# Point mutants of a minibinder against an Archaeoglobi TIGR00454 family protein

The target was a TIGR00454 family protein from Archaeoglobi.

Target sequence: MISLLMCGGRGTRLGRGEKPLFEVCGMRLIDHSINALKRCRLIGVTSPFTPRTEEYLIERGYEVYRAKGIGFIEDYRECIISLSLKGPLLIVSADLVYLRDGIIDEILEFYSRCGRKSLKVVKDGEPVGINIVVAEIEGEQDEESYIVNEVINVNTPEDAERAEKLWISMKKG

Starting binder sequence: MAKRKRRLIRAAPVLVGDLESVRELVRRLAERYPARDIEIIVRRRETENGIGYKLLVSRFEDESQ

Folding the sequences together gives this model.
């Protein structure tokens, strides 16, 4: 499946740098998602706000689409249209820490069985920034929710500290 | 004074929507990589969103002799 990694947000709550390059749990935030998406064809969706993240992806040989940076939904729709993408697409925020391996694979397996056109991943009733959408469908889609508790959105230094603590306890195995 | 051969390490396709974005990206890559280590090919193209630009950014390293 093609995955759009959404790296174009301003990310101002973690300080002056670009949020996808902020280090947490021993690696950059973007690398947590890159590792989770290793079985997908990854396209990095950047913006004028994330030129250093864009260079980072280029350095590593990833396909990149530079969006206008209008908003999360607006930018992935722009990418879909400009690249003429078809079928189901995995849309992933670049601000996630994955506390265990295989989460993306489990989401894709559930999607293949659930019979719905789209999927929204939630934690505690809130979207986490992992979605499956059908490129050809505009507007409202036939959507299922899937619960994942082992993902952390990192938007603030407090979030990063919480992720560090959980990372150590969950990875000790 | 034999010149060293170079090897392609990575190639990244990049799509941007306007010429100013091309200029800015090329400037940043030229500041980051010596001329020998990078090649940038820019092609203007039509997309469903209008005129866009596809860059193929190729990175190289020297081969051992």
């Amino acid at each position: 499946m093609i995955s759009l990694l959404m790296c174009g947000g301003r990310g101002t709550r973690l300080g002056r740098g670009e949020k996808p390059l902020f280090e947490v749990c021993g690696m950059r935030l973007i690398d947590h998602s890159i590792n989770a998406l290793k079985r997908c064809r990854l396209i990095g969706v950047t913006s004028p706000f994330t030129p250093r993240t864009e260079e980072y992806l280029i350095e590593r040989g990833y396909e990149v689409y530079r969006a206008k940076g209008i908003g999360f939904i607006e930018d992935y729709r722009e990418c879909i249209i400009s690249l003429s993408l078809k079928g189901p697409l995995l849309i992933v925020s670049a601000d996630l820490v994955y506390l265990r391996d295989g989460i993306i694979d489990e989401i894709l397996e559930f999607y293949s069985r659930c019979g719905r056109k789209s999927l929204k991943v939630v934690k505690d009733g809130e979207p986490v920034g992992i979605n499956i959408v059908v490129a050809e469908i505009e507007g409202e889609q036939d959507e299922e929710s899937y619960i994942v508790n082992e993902v952390i959105n990192v938007n603030t230094p407090e979030d990063a500290e919480r992720a560090e603590k959980l990372w150590i306890s969950m990875k000790k195995g | 004074m034999a010149k060293r051969k170079r090897r392609l390490i990575r190639a990244a396709p990049v799509l941007v929507g306007d010429l100013e974005s091309v200029r800015e990206l090329v400037r940043r890559l030229a500041e980051r990589y010596p001329a020998r280590d990078i090649e940038i090919i820019v092609r203007r193209r039509e997309t469903e969103n209008g005129i866009g630009y596809k860059l193929l950014v190729s990175r190289f390293e020297d081969e051992s002799q």

All structures and outcomes described here were computed predictions, untested by experiment.

## 1. Ala12Phe

The first mutant carried Ala12Phe. Relative to the starting design, its predicted affinity for the target was greatly lowered. Ala12, in the binder's first strand, had rested against the target's Ile58 and Gly61, whereas the mutant could not be placed on the target with confidence. A methyl group lets two surfaces approach closely, and there was probably no room for a phenyl ring.

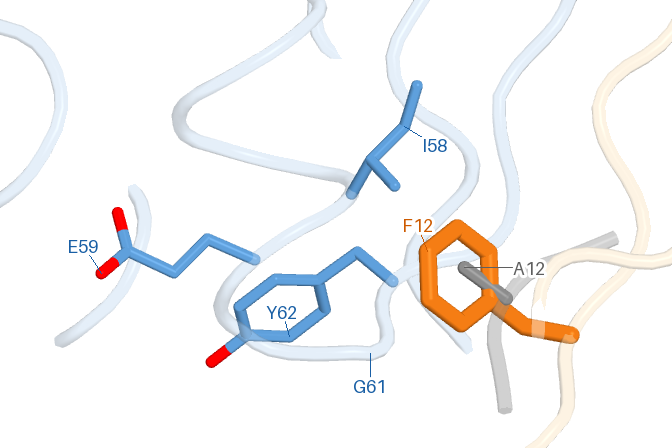
Ala12Phe laid onto the starting design's pose, with the old side chain in gray, the new one in orange and target residues Ile58, Glu59, Gly61 and Tyr62 in blue. Throughout, dashed lines are the polar contacts of just the one model drawn; the discussion ignores those that don't recur across predictions.

## 2. Arg59Lys

The mutation was Arg59Lys, and its predicted effect was a looser hold on the target. From the binder's third strand, Arg59 had lain against the target's Glu59 and donated a hydrogen bond to its backbone. Lysine kept the positive charge but gave no reliable binding arrangement, suggesting that the reach or hydrogen-bonding geometry of the guanidinium group mattered.

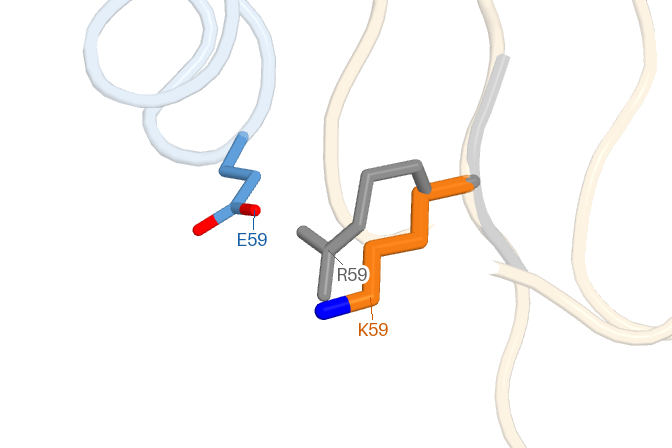
The binder's Arg59Lys mutation beside target residue Glu59.

## 3. Arg32Lys

The Arg32Lys mutant's computed affinity was higher than that of the starting design, and it became the running best. Like the arginine before it, Lys32 in the binder's helix formed salt bridges with the target's Glu55 and Glu59. Elsewhere, binder Leu15 gained contact with target Ser82, and binder Tyr33 with target Glu59. The slimmer cation may have let neighbouring residues settle closer while still complementing the acidic patch.

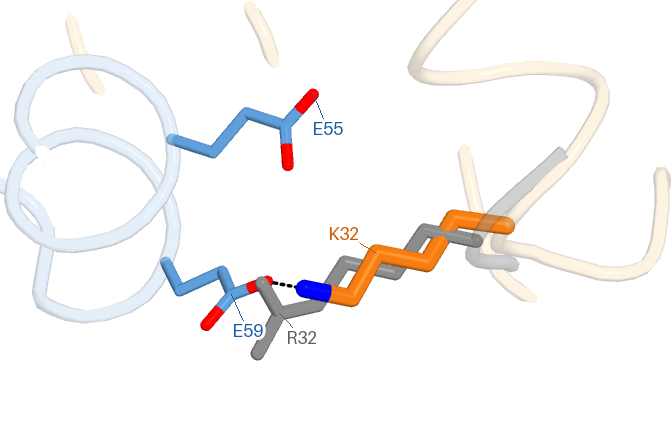
Arg32Lys with the target's Glu55 and Glu59.

## 4. Arg28Ser

With Arg28Ser, predicted affinity was sharply lowered relative to the running best. Arg28 had extended from the binder's helix to touch the target's Pro51 and form a salt bridge with its Glu55. Serine is uncharged and probably too short to do either, which could explain why no dependable complex was obtained.

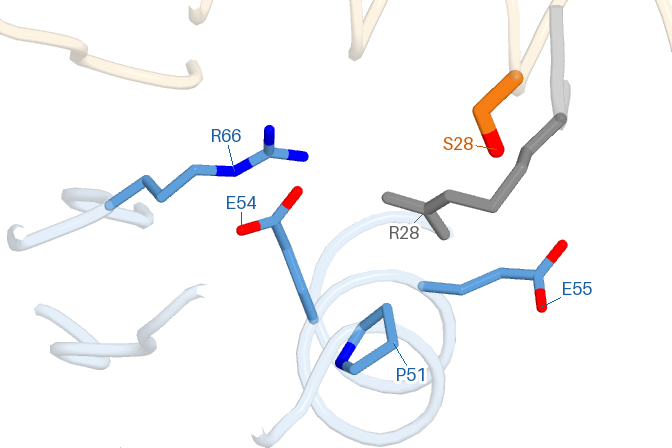
Arg28Ser near target residues Pro51, Glu54, Glu55 and Arg66.

## 5. Leu25Phe

The Leu25Phe mutation made the binder's modelled hold on the target much looser. Leu25, also in the binder's helix, had made a hydrophobic contact with the target's Ile58, and with phenylalanine the binder's placement became uncertain. Since both side chains are nonpolar, the likelier difficulty was the size and rigidity of the ring.

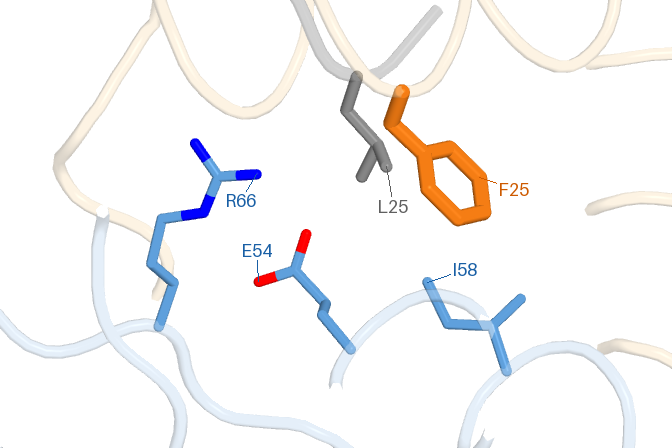
Leu25Phe laid onto the pose of the running best, with target residues Glu54, Ile58 and Arg66.

## 6. Arg28Lys

The Arg28Lys mutant's affinity was predicted to be far lower than that of the running best. No trustworthy complex remained in which to look for the arginine's contacts with target Pro51 and Glu55. Together with the serine result, this implied that position 28 needed more than a positive charge, perhaps arginine's length and its broad, planar tip.

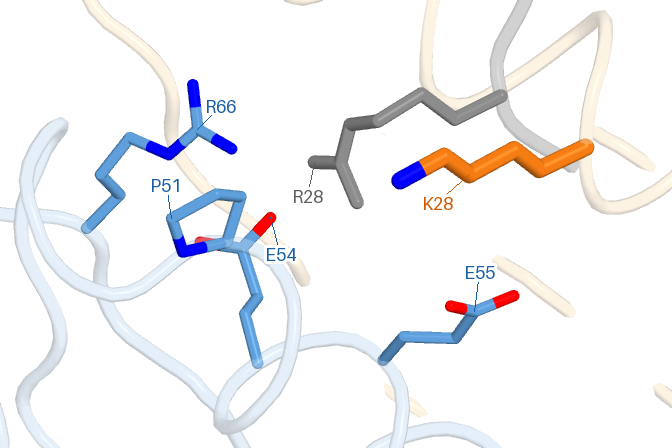
Arg28Lys with the target's Pro51, Glu54, Glu55 and Arg66.

## 7. Val14Leu

The next mutant carried Val14Leu. Relative to the running best, its computed affinity was greatly lowered. Val14, in the binder's first strand, had nestled against the target's Ile58 and Val64, but the leucine mutant had no well-defined binding mode. Leucine is longer and lacks the β-branching that favors a strand, so it may have crowded the site or unsettled the backbone.

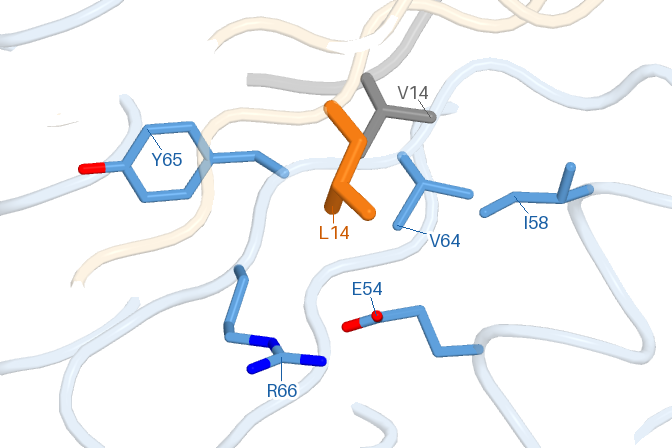
Val14Leu among target residues Glu54, Ile58, Val64, Tyr65 and Arg66.

## 8. Arg59Val

The mutation was Arg59Val, and the expected effect was a much looser hold on the target. A valine side chain cannot donate the hydrogen bond that binder Arg59 had made to the backbone of target Glu59, and the mutant could not be positioned reliably. The penalty exceeded that for lysine, plausibly because length, charge and hydrogen bonding were all lost together.

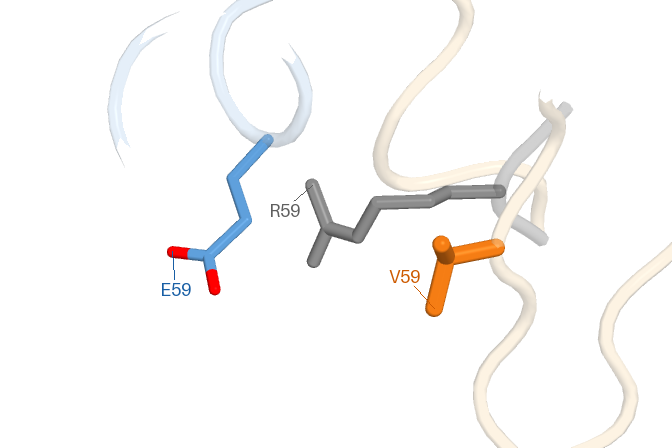
The binder's Arg59Val mutation and the target's Glu59.

## 9. Leu25Ile

The Leu25Ile mutant's predicted affinity was higher than that of the running best, and the mutation was carried forward with Arg32Lys. Whereas leucine had touched the target's Ile58, isoleucine leaned against Glu54, one turn away on the same target helix. The two isomers differ in where they branch, so the gain probably came from shape, although the exchange of one contact for another did not itself explain it.

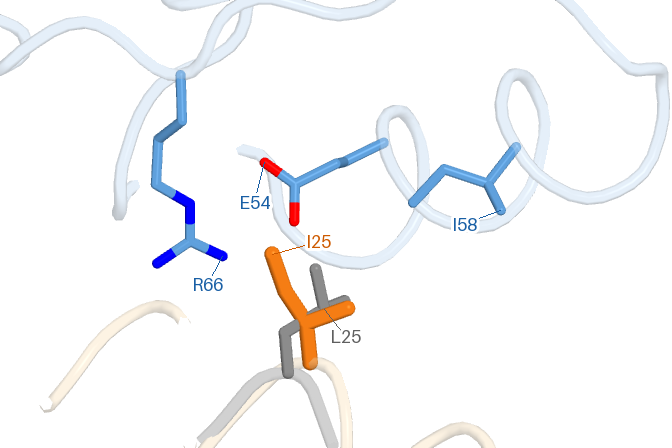
Leu25Ile with target residues Glu54, Ile58 and Arg66.

## 10. Lys32Tyr

With Lys32Tyr, modelled affinity was strongly lowered relative to the running best. Binder Lys32, by this stage paired only with target Glu59, gave way to a tyrosine that made a hydrogen bond in place of the salt bridge. The binder's Leu15 and Tyr33 also lost touch with the target's Ser82 and Glu59, respectively, and binder Asn49 lost its hydrogen bond to the backbone of target Glu78. A bulky, neutral donor appeared to be a poor substitute for a cation on this acidic surface.

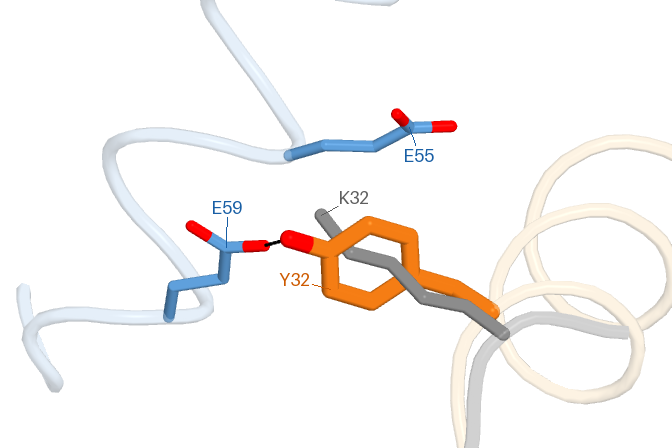
Lys32Tyr beside the target's Glu55 and Glu59.

## 11. Leu15Glu

The Leu15Glu mutation left the binder's predicted hold much looser. In the binder's first strand, Glu15 preserved the backbone hydrogen bonds to target Val64 and Arg66 and still met target Tyr65 and Leu83, although leucine's contact with target Ser82 disappeared. Because the strand pairing survived, the likely cost lay in partly burying a carboxylate among largely nonpolar side chains.

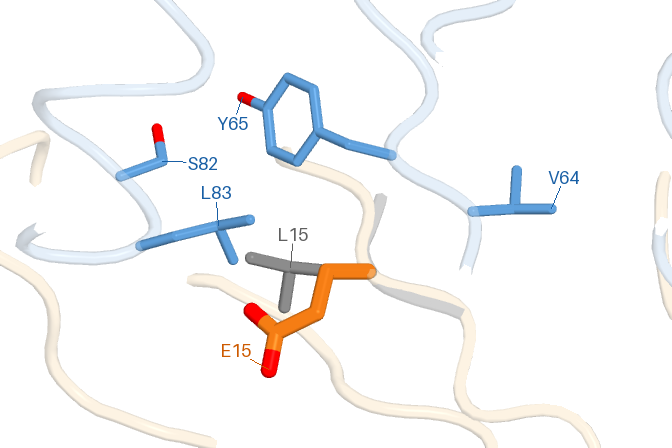
Leu15Glu among target residues Val64, Tyr65, Ser82 and Leu83.

## 12. Glu24Gln

The Glu24Gln mutant's computed affinity was about the same as that of the running best, and the mutation was not kept. The salt bridge from Glu24 in the binder's helix to the target's Arg66 became a hydrogen bond, while binder Leu15 lost contact with target Ser82. A neutral acceptor of similar length seemed to be an adequate partner for this arginine.

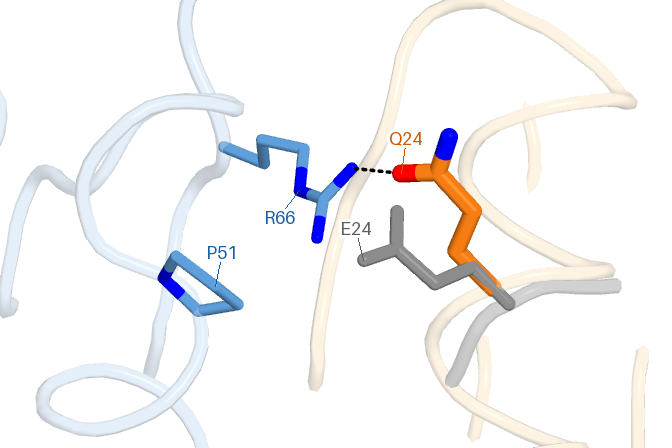
Glu24Gln with the target's Pro51 and Arg66.

## 13. Val14Thr

This mutant carried Val14Thr. Relative to the running best, its predicted affinity was greatly lowered, and its position on the target could not be established. Threonine has nearly the shape of valine but replaces a methyl group with a hydroxyl, which presumably suited the target's Ile58 and Val64 poorly. Read alongside Val14Leu, the result pointed to a site sensitive to both shape and polarity.

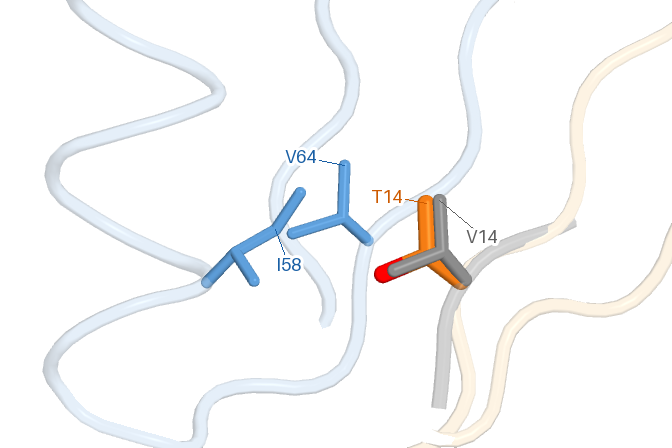
Val14Thr beside target residues Ile58 and Val64.

## 14. Arg45Tyr

The mutation was Arg45Tyr, and its computed effect was a looser hold on the target. Neither side chain at this position in the binder's second strand made a persistent contact with the target, so direct interactions offered no explanation. An indirect shift was possible, since binder Leu15 parted from target Ser82 and binder Asn49 lost its hydrogen bond to the backbone of target Glu78.

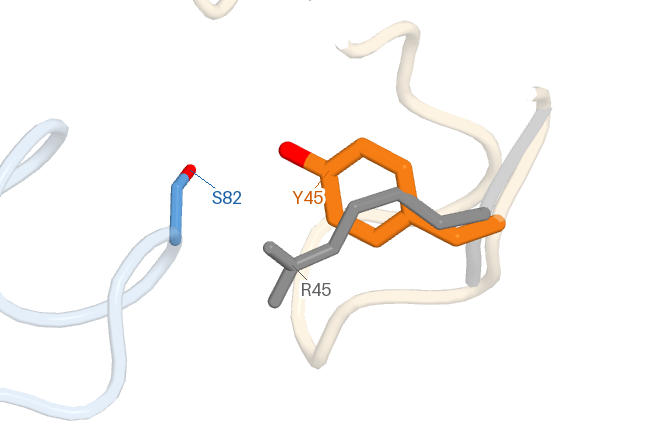
Arg45Tyr and the target's Ser82.

## 15. Ile25Thr

The Ile25Thr mutant's affinity was predicted to be far lower than that of the running best. Binder Ile25 had rested against target Glu54, whereas threonine yielded no convincing complex. Threonine retains the β-branch but is smaller and polar. With phenylalanine also disfavored, the position appeared to need a medium-sized aliphatic side chain.

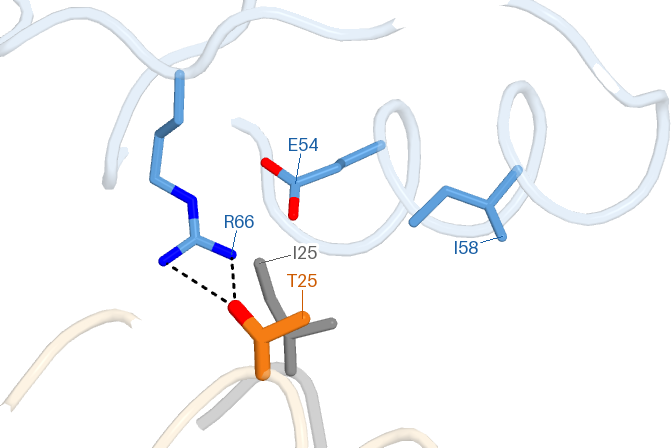
Ile25Thr near target residues Glu54, Ile58 and Arg66.

## 16. Arg59His

With Arg59His, modelled affinity was lowered relative to the running best. Histidine lay against the target's Ile58, giving up arginine's contact with target Glu59 and the hydrogen bond to its backbone. Binder Arg10 took over both interactions, while binder Leu15 lost target Ser82. This partial compensation may have been why the penalty was milder than for valine.

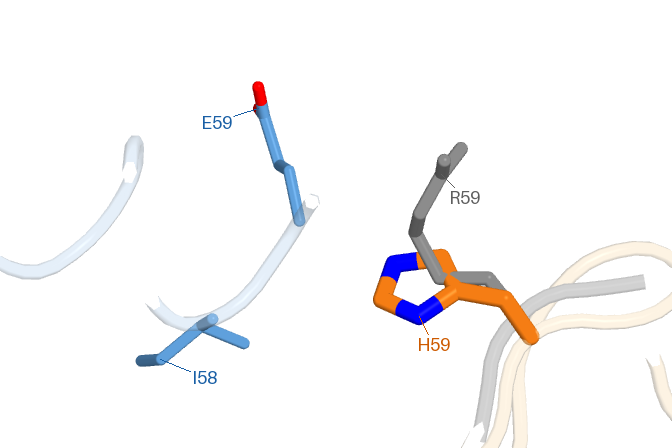
The binder's Arg59His mutation with the target's Ile58 and Glu59.

## 17. Ala12Glu

The Ala12Glu mutation made the binder's predicted hold much looser. Alanine had fitted against the target's Ile58 and Gly61, but with glutamate the binding geometry was unresolved. As with phenylalanine, excess bulk was the simplest interpretation, and repulsion from the target's nearby Glu63 may have added to it.

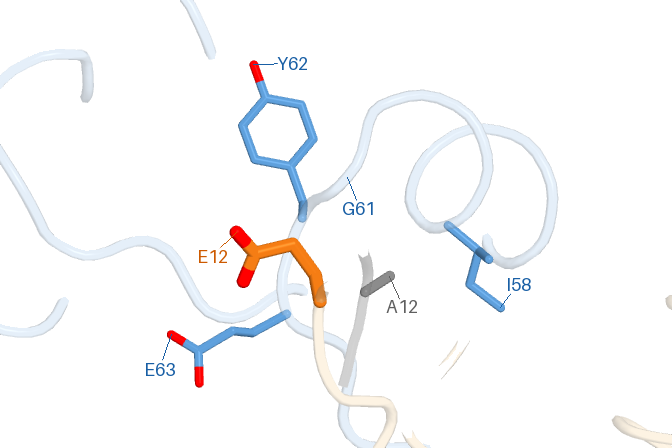
Ala12Glu among target residues Ile58, Gly61, Tyr62 and Glu63.

## 18. Glu48Pro

The Glu48Pro mutant's computed affinity was higher than that of the running best, and the mutation was retained. Glu48, in a binder loop, had only grazed the target's Ile81, whereas proline sat against both Ile81 and the adjacent Ser82. Its compact nonpolar ring probably suited that surface better than a carboxylate, and may also have stiffened the loop.

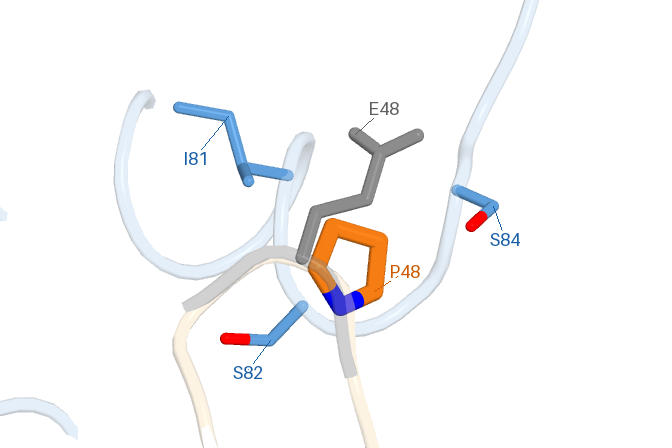
Glu48Pro with target residues Ile81, Ser82 and Ser84.

## The highest-ranked design and the target's preferences

The best design overall combined Leu25Ile, Arg32Lys and Glu48Pro. Its interface was modelled with confidence, and its predicted affinity was far higher than that of the starting design.

Final binder sequence: MAKRKRRLIRAAPVLVGDLESVREIVRRLAEKYPARDIEIIVRRRETPNGIGYKLLVSRFEDESQ

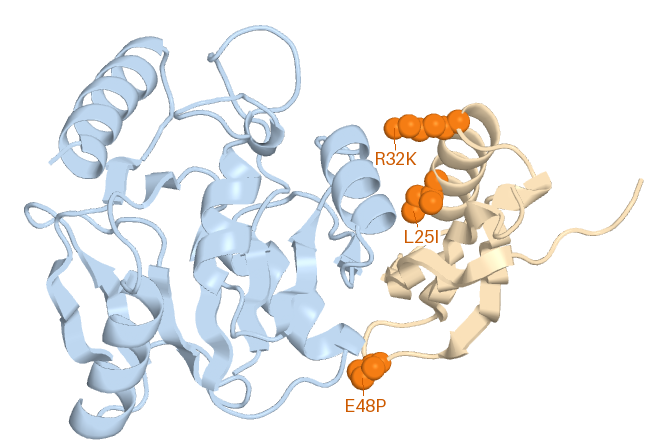
The final complex, with the target in pale blue, the binder in pale orange and the side chains introduced by Leu25Ile, Arg32Lys and Glu48Pro as orange spheres.

The predictions favored a binder whose first strand paired with the target, through backbone hydrogen bonds from Pro13 and Leu15 to the target strand spanning Val64 to Arg66. The accompanying side chains were best kept nonpolar and closely sized: a small Ala12 against target Ile58 and Gly61, Val14 against target Ile58 and Val64, and Leu15 against target Tyr65 and Leu83.

Along the target's acidic helix, the preferred binder residues were particular cations: Arg28 for target Glu55, Lys32 for the side chain of target Glu59, and Arg59 for its backbone. Isoleucine was the best residue tried at binder position 25, while either glutamate or glutamine at position 24 served target Arg66. In the binder's loop, Pro48 was favored against target Ile81 and Ser82, next to the hydrogen-bonding binder residue Asn49.

The predictions argued against enlarging binder positions 12, 14 or 25, making positions 14, 15 or 25 polar, and removing the positive charges at 28, 32 or 59. Even arginine and lysine were not interchangeable, and tyrosine at position 45 carried a predicted cost without any lasting contact with the target.